Student: The target is a GIY-YIG nuclease family protein from Ramlibacter sp. WS9: MASVTPYWLYLLECEGGVYYAGIALDVEQRFFQHVFGLGAKFTRSRPPLRVLAAREYLSKGDALRAELRLKALPRSSKLGFFEVEAKTRLA

The starting binder is a nanobody: QVQLQESGGGLVQAGGSLRLSCKASGITVSSYEITWYRQAPGKERELVALINRKGRTGTVDSVKGRFTISRDNVQNTVYLEMNNLKPEDTAVYYCNAFNIYSGEDYWGQGTQVTVSS

Here is the predicted structure of the unmutated complex.
Amino acid sequence: MASVTPYWLYLLECEGGVYYAGIALDVEQRFFQHVFGLGAKFTRSRPPLRVLAAREYLSKGDALRAELRLKALPRSSKLGFFEVEAKTRLA
Amino acid sequence: QVQLQESGGGLVQAGGSLRLSCKASGITVSSYEITWYRQAPGKERELVALINRKGRTGTVDSVKGRFTISRDNVQNTVYLEMNNLKPEDTAVYYCNAFNIYSGEDYWGQGTQVTVSS
């Protein structure tokens, strides 16, 4: 049975103004991993500076589909992706 | 009003030590990811060290073993202890308080660290 555990789509700013996108259960912990060399190959060669945006999805599948859409966007449109899609979780 | 006040910078000879402080008012530091950044003239700002809300700490490879970040919840202050300083550590150091989930993002004014050879 597919998990219904919420997942987050996130966007990082890395050195050189380059963006990196990923998904995680815990964005804060995943960012920590990227900064300290436990993340993806890309972020090891382009150290991350901060999280620019994050958005919660109801499931991993939803987050993965959103990640594909985000990665297909030009850089100039990636931040806007998070603003147009309203958060599905209320605080 | 939320304020982050950095202090403790100055001029020091190579091999020396400094302790930077980031004192917060208007927020509780343990509710934020606290990051020390630095920026040297003509260079991009770089992340140096961070402490997350759960208290996990880390430092980047270029300062590993020399810099330590810590948090004092009673004083509402985050520290960057810098040992065995090198000329390449010369920069303005900035404290940032960020909460990913609320979007709150606060910056200090910076404190200058100058390491002479």

Where do they meet?

Tutor: All structures and binding outcomes here are computed predictions, not measurements. Numbering runs sequentially along each chain, without an antibody scheme. The target offers a hydrophobic helical face of Val27, Phe31, Phe32, Val35 and Phe36, with acidic Asp26 and Glu28 at one end. Its strands add Trp8, Leu49, Arg50 and Val51. All three binder CDRs and part of the framework meet this site.

Student: What does E33M do in CDR1?

Tutor: It is predicted to improve binding. Glu33 rests on target Phe31 but puts a negative charge near target Glu28. Methionine keeps the ring contact and probably helps by removing the repulsion. This variant becomes the working design.

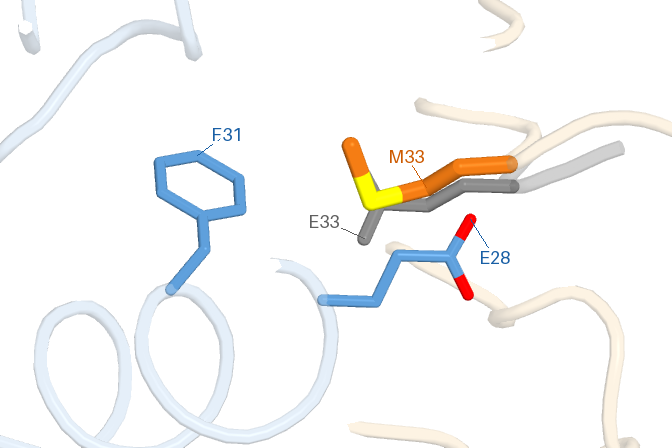
E33M beside target Glu28 and Phe31, with the old side chain gray, the new one orange and target residues blue. In every panel, a dashed line is a polar contact in that particular model; the text follows the consensus of the predictions, so the two can differ.

Student: And T59L/I100S, in CDR2 and CDR3?

Tutor: The pair is predicted to impair binding and is dropped. Either residue at 59 only grazes target Phe36. Ser100 hydrogen-bonds to target Glu28 but gives up isoleucine's packing against Val27 and Val51. That loss is a plausible cause, though neither swap is isolated.

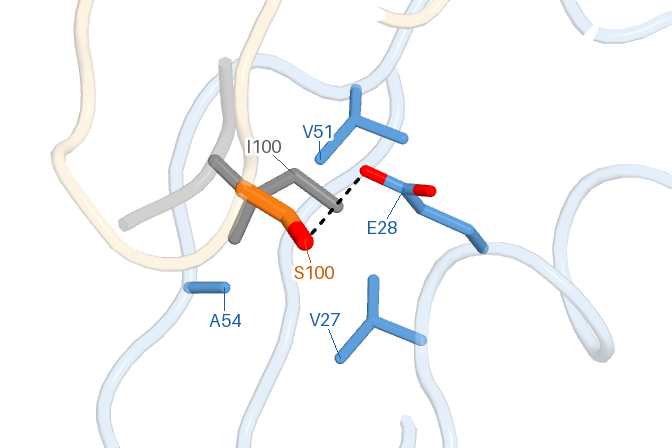
I100S with target Val27, Glu28, Val51 and Ala54.

Student: What about G58N in CDR2?

Tutor: Predicted binding is impaired, so glycine stays. Gly58 hardly reaches target Phe32 and Phe36, whereas asparagine lies against both and hydrogen-bonds to the Phe32 backbone. Binder Arg53 loses packing against target Glu28, but the contacts don't clearly explain the result.

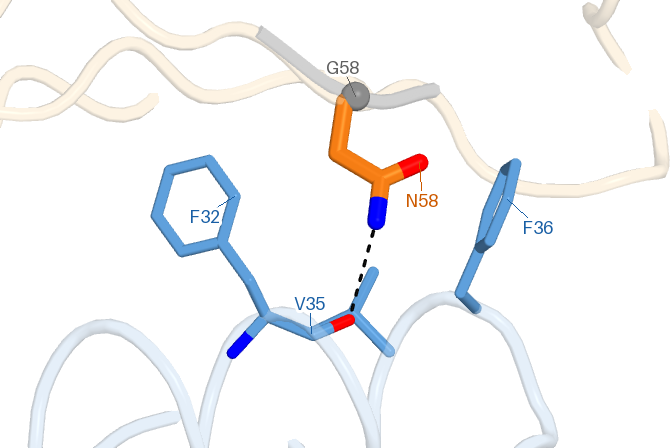
G58N with target Phe32, Val35 and Phe36.

Student: How does Y101W fare in CDR3?

Tutor: It is predicted to impair binding. Tryptophan keeps tyrosine's contact with target Trp8 and also reaches Glu28. No lost contact accounts for the setback, and Tyr101 remains.

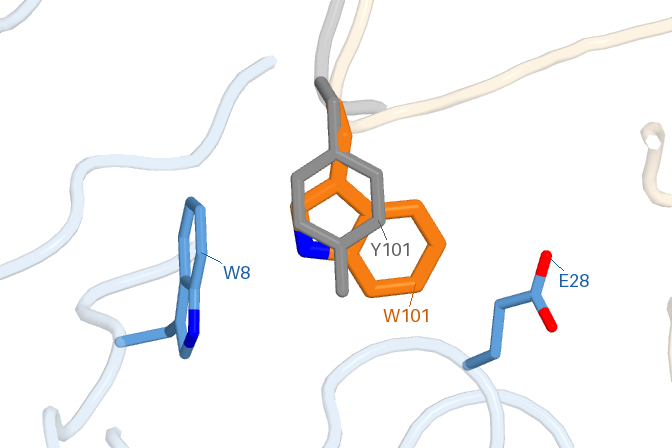
Y101W with target Trp8 and Glu28.

Student: And R53H in CDR2?

Tutor: Predicted binding is about the same. Arginine's packing and salt bridge with target Glu28 give way to a hydrogen bond from histidine, apparently a fair exchange. The working design keeps Arg53.

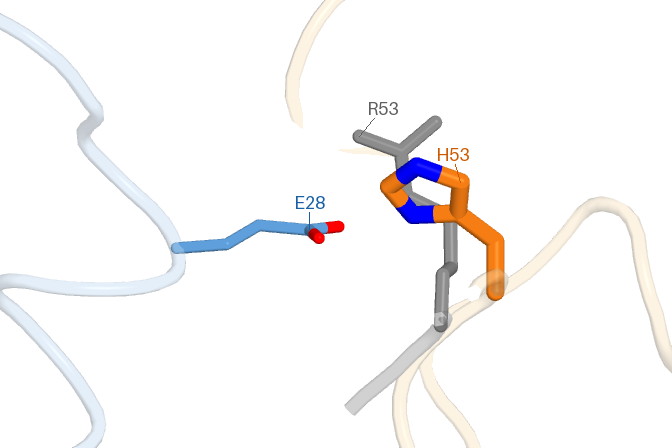
R53H beside target Glu28.

Student: What happens with D105T in CDR3?

Tutor: This swap is predicted to impair binding. Asp105 forms a salt bridge with target Arg50, while neutral threonine finds no lasting partner. The charge pair seems to matter, and aspartate stays.

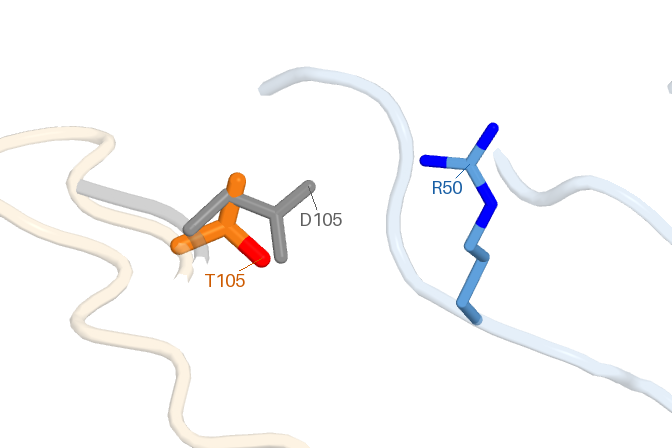
D105T beside target Arg50.

Student: What about N52I in CDR2?

Tutor: Binding is predicted to improve. Asn52 merely brushes target Glu28 and Phe32, whereas isoleucine settles against both and Gln29. Binder Met33 also gains contact with target Glu28, and binder Leu50 with target Phe36. A branched hydrophobic side chain probably fills the space beside the helix better. Ile52 joins the working design.

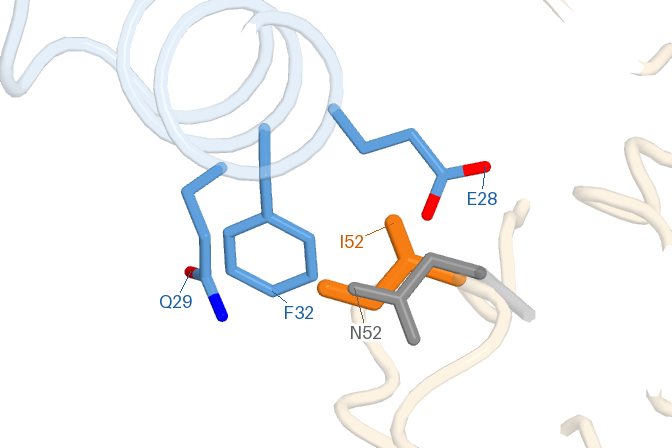
N52I with target Glu28, Gln29 and Phe32.

Student: And F98L in CDR3?

Tutor: It leaves predicted binding essentially unchanged. Phe98 sits against target Val51, which the smaller leucine scarcely reaches, suggesting that this contact contributes little. Phe98 is retained.

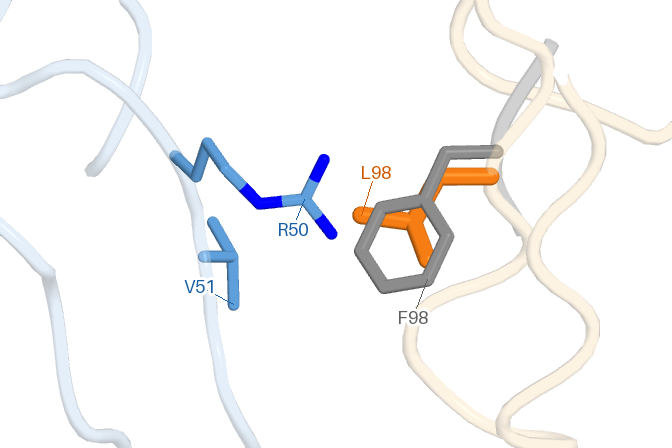
F98L with target Arg50 and Val51.

Student: What does I100D do?

Tutor: It is predicted to impair binding and is set aside. Aspartate still meets target Val27, but loses isoleucine's contact with Val51 and brings a like charge near Glu28. Binder Tyr101 also loses its packing and backbone hydrogen bond with target Val27. Repulsion and poorer hydrophobic cover probably both contribute.

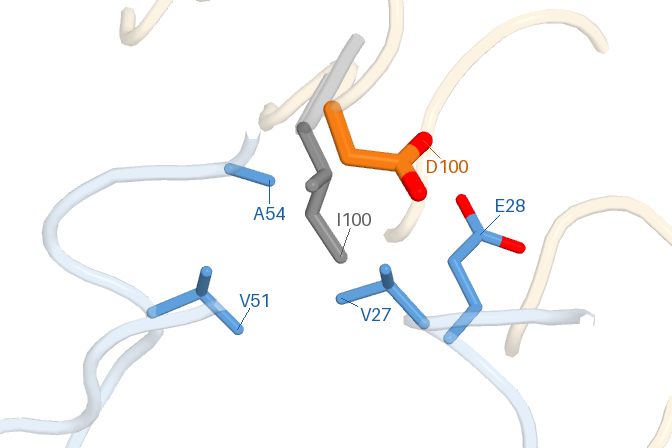
I100D with target Val27, Glu28, Val51 and Ala54.

Student: How about L50W/R56L, both in CDR2?

Tutor: This variant is predicted to impair binding severely. Trp50 keeps leucine's contacts with target Phe32 and Phe36 but loses Phe31. Leu56 gives up arginine's hydrogen bond to target Gln29 and its packing against Phe32. The binder shifts, and although new contacts form, its Met33 leaves target Glu28 and Phe31, and its Tyr37 loses a hydrogen bond to the target's Leu49 backbone. Tryptophan may be too bulky, but either swap could contribute. Neither is kept.

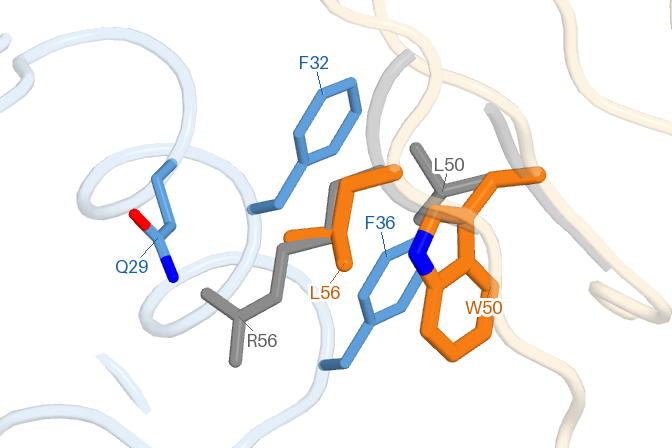
L50W/R56L with target Gln29, Phe32 and Phe36, the old binder overlaid on the new pose.

Student: And T57A/I100V, in CDR2 and CDR3?

Tutor: Together they are predicted to improve binding, and both enter the working design. Residue 57 only skims target Phe32 before and after. Valine preserves isoleucine's packing against target Val27 and Val51 but no longer leans on Glu28. The shorter hydrophobic group may fit better, though the credit cannot be divided.

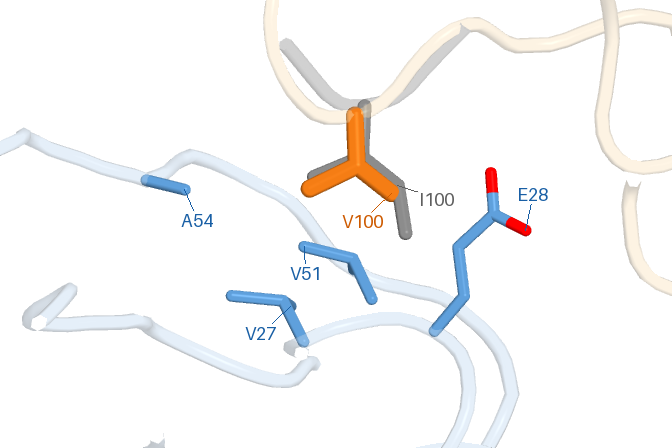
I100V with target Val27, Glu28, Val51 and Ala54.

Student: What about R53K?

Tutor: Little changes in predicted binding. Lysine retains the packing and the hydrogen bond from the binder backbone to target Glu28, but loses the salt bridge. As with histidine, that bridge looks dispensable when other contact remains. Arg53 stays.

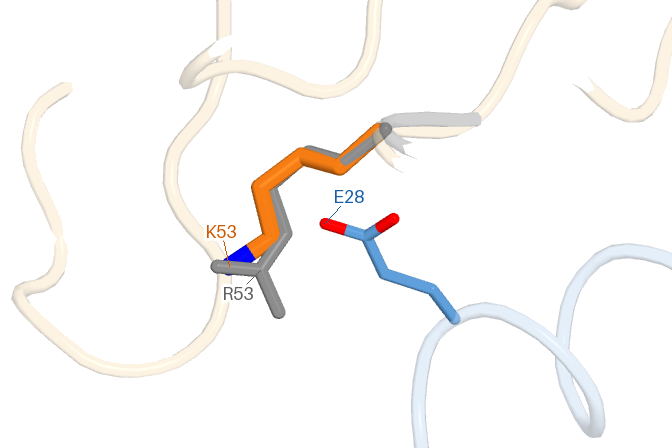
R53K beside target Glu28.

Student: How does M33H/R56V fare?

Tutor: It is predicted to impair binding, so neither swap is adopted. Valine, like arginine, rests on target Phe32. His33 keeps target Phe31 but lacks methionine's contact with Glu28, and binder Leu47 comes away from Phe31. A rigid polar ring may suit this spot less than a flexible chain, though the swap at 56 could also matter.

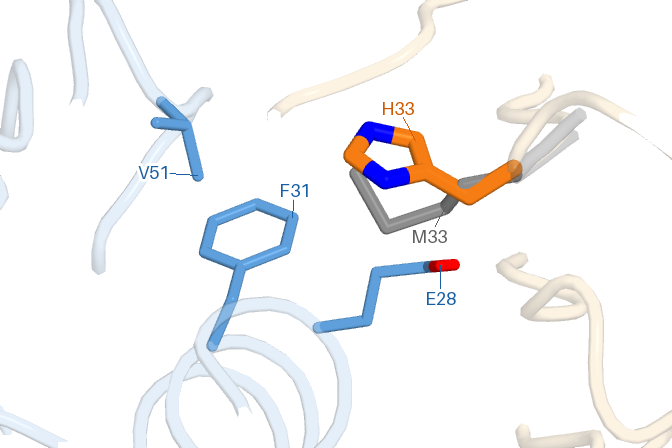
M33H with target Glu28, Phe31 and Val51.

Student: And L50Y alone?

Tutor: Predicted binding is greatly impaired. Leucine touches target Phe31, Phe32 and Phe36, while tyrosine trades Phe31 for Val35. Both aromatic replacements at 50 lose Phe31, which suggests that a compact aliphatic side chain fits among these rings better than another ring does. Leu50 remains.

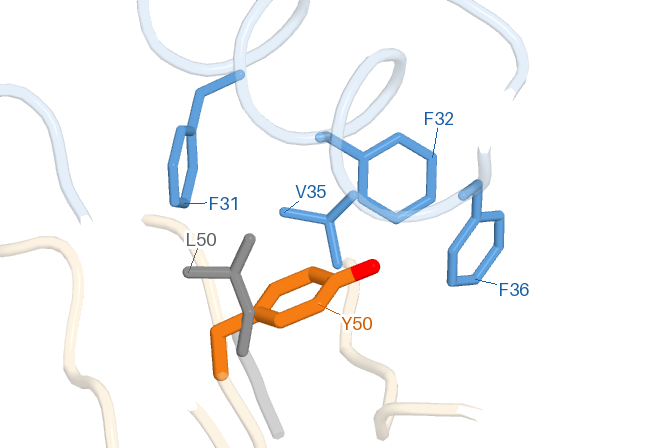
L50Y with target Phe31, Phe32, Val35 and Phe36.

Student: What does F98L do in the current working design?

Tutor: Again, predicted binding holds about level. Phenylalanine's packing against target Val51 becomes a glancing touch on Val51 and Glu28, while binder Val100 gains contact with that glutamate. The ring seems optional in both backgrounds, but it stays.

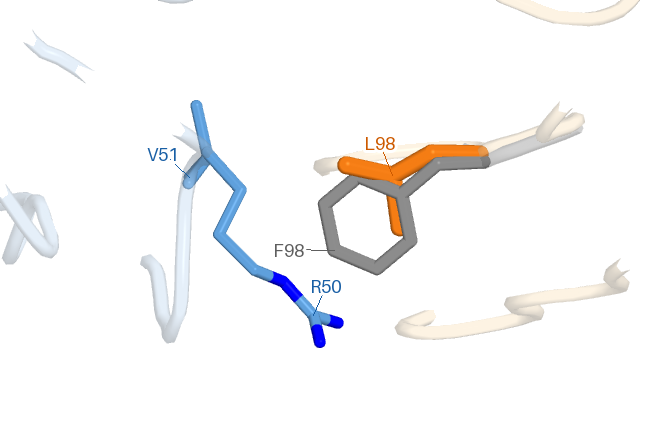
F98L with target Arg50 and Val51.

Student: And K54R in CDR2?

Tutor: No real change in binding is predicted. Both side chains form a salt bridge with target Asp26, so either positive group appears to serve. Lys54 is kept.

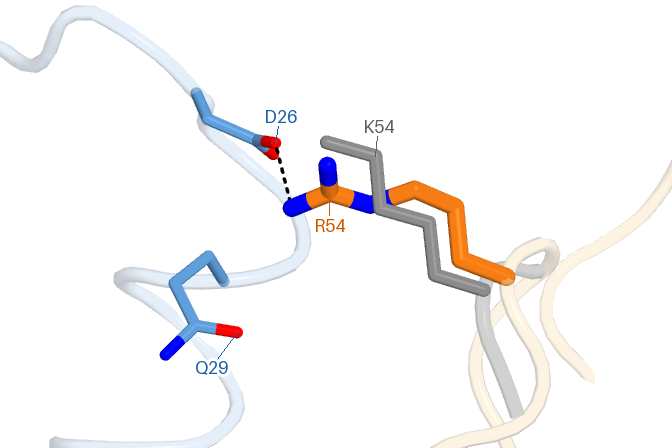
K54R with target Asp26 and Gln29.

Student: What about M33R/T59M?

Tutor: The pair is predicted to impair binding sharply and is discarded. Residue 59 still just grazes target Phe36. Arg33 keeps methionine's contacts and adds a salt bridge to target Glu28, but binder Arg53 loses both its bridge and its backbone hydrogen bond to that residue. The arginines may compete, and a charge beside target Phe31 may be costly, though the swap at 59 cannot be ruled out.

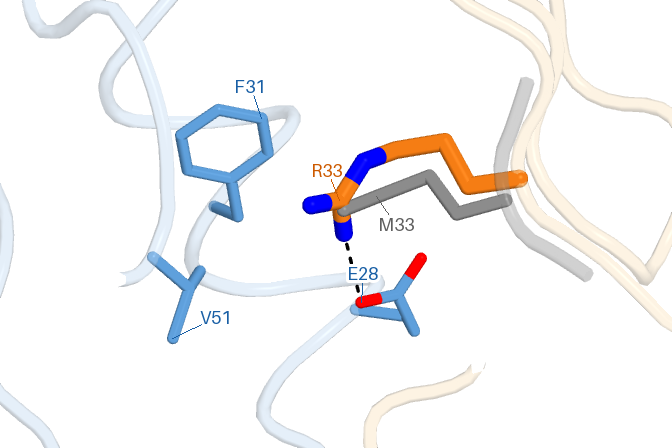
M33R with target Glu28, Phe31 and Val51.

Student: And Y101H?

Tutor: Predicted binding is roughly unchanged. Histidine stays against target Trp8 but loses tyrosine's packing and backbone hydrogen bond with Val27. Those contacts seem to add little, and Tyr101 remains.

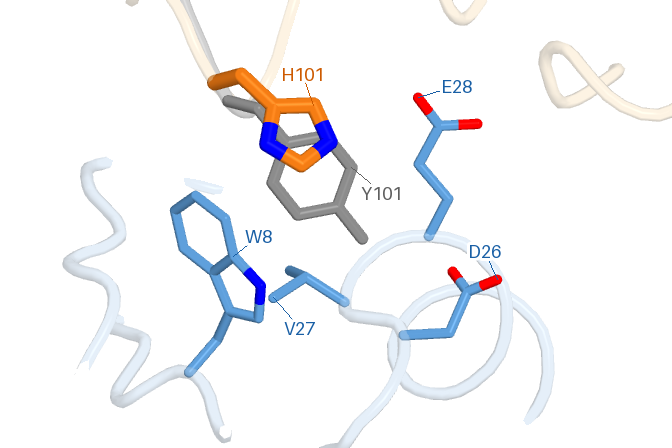
Y101H with target Trp8, Asp26, Val27 and Glu28.

Student: Which design comes out best overall?

Tutor: The one carrying E33M/N52I/T57A/I100V, which is predicted to bind far better than the start: QVQLQESGGGLVQAGGSLRLSCKASGITVSSYMITWYRQAPGKERELVALIIRKGRAGTVDSVKGRFTISRDNVQNTVYLEMNNLKPEDTAVYYCNAFNVYSGEDYWGQGTQVTVSS

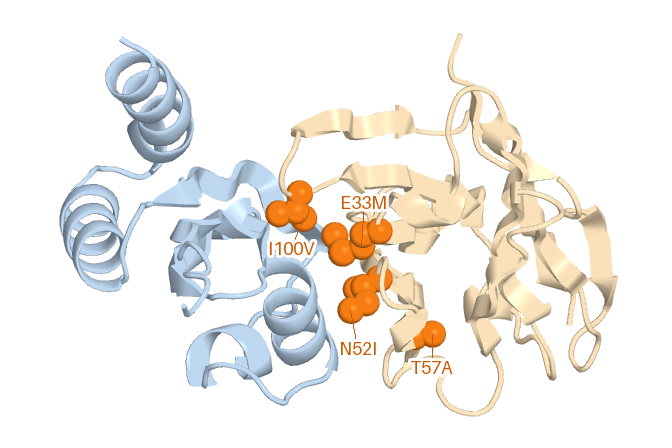
The final complex, with the target pale blue, the binder pale orange and the side chains changed by E33M/N52I/T57A/I100V as orange spheres.

Student: So what does this target want from a binder?

Tutor: The predictions favor nonaromatic hydrophobic side chains at the center: binder Met33 against target Phe31, Leu50 among the target's phenylalanines, Ile52 against target Phe32, and Val100 across target Val27 and Val51. Around them, they favor binder Asp105 paired with target Arg50. The best model also retains framework hydrogen bonds from binder Tyr37 and Glu44 to the target backbone.

The binder has more latitude elsewhere: arginine, lysine or histidine at 53, either lysine or arginine at 54, phenylalanine or leucine at 98, and tyrosine or histidine at 101.

The predictions argue most strongly against a large aromatic at binder position 50. They also disfavor acids at 33 or 100, close to target Glu28, along with asparagine at 58 and tryptophan at 101. Histidine or arginine at 33 and serine at 100 look unfavorable too, though that evidence comes only from paired swaps.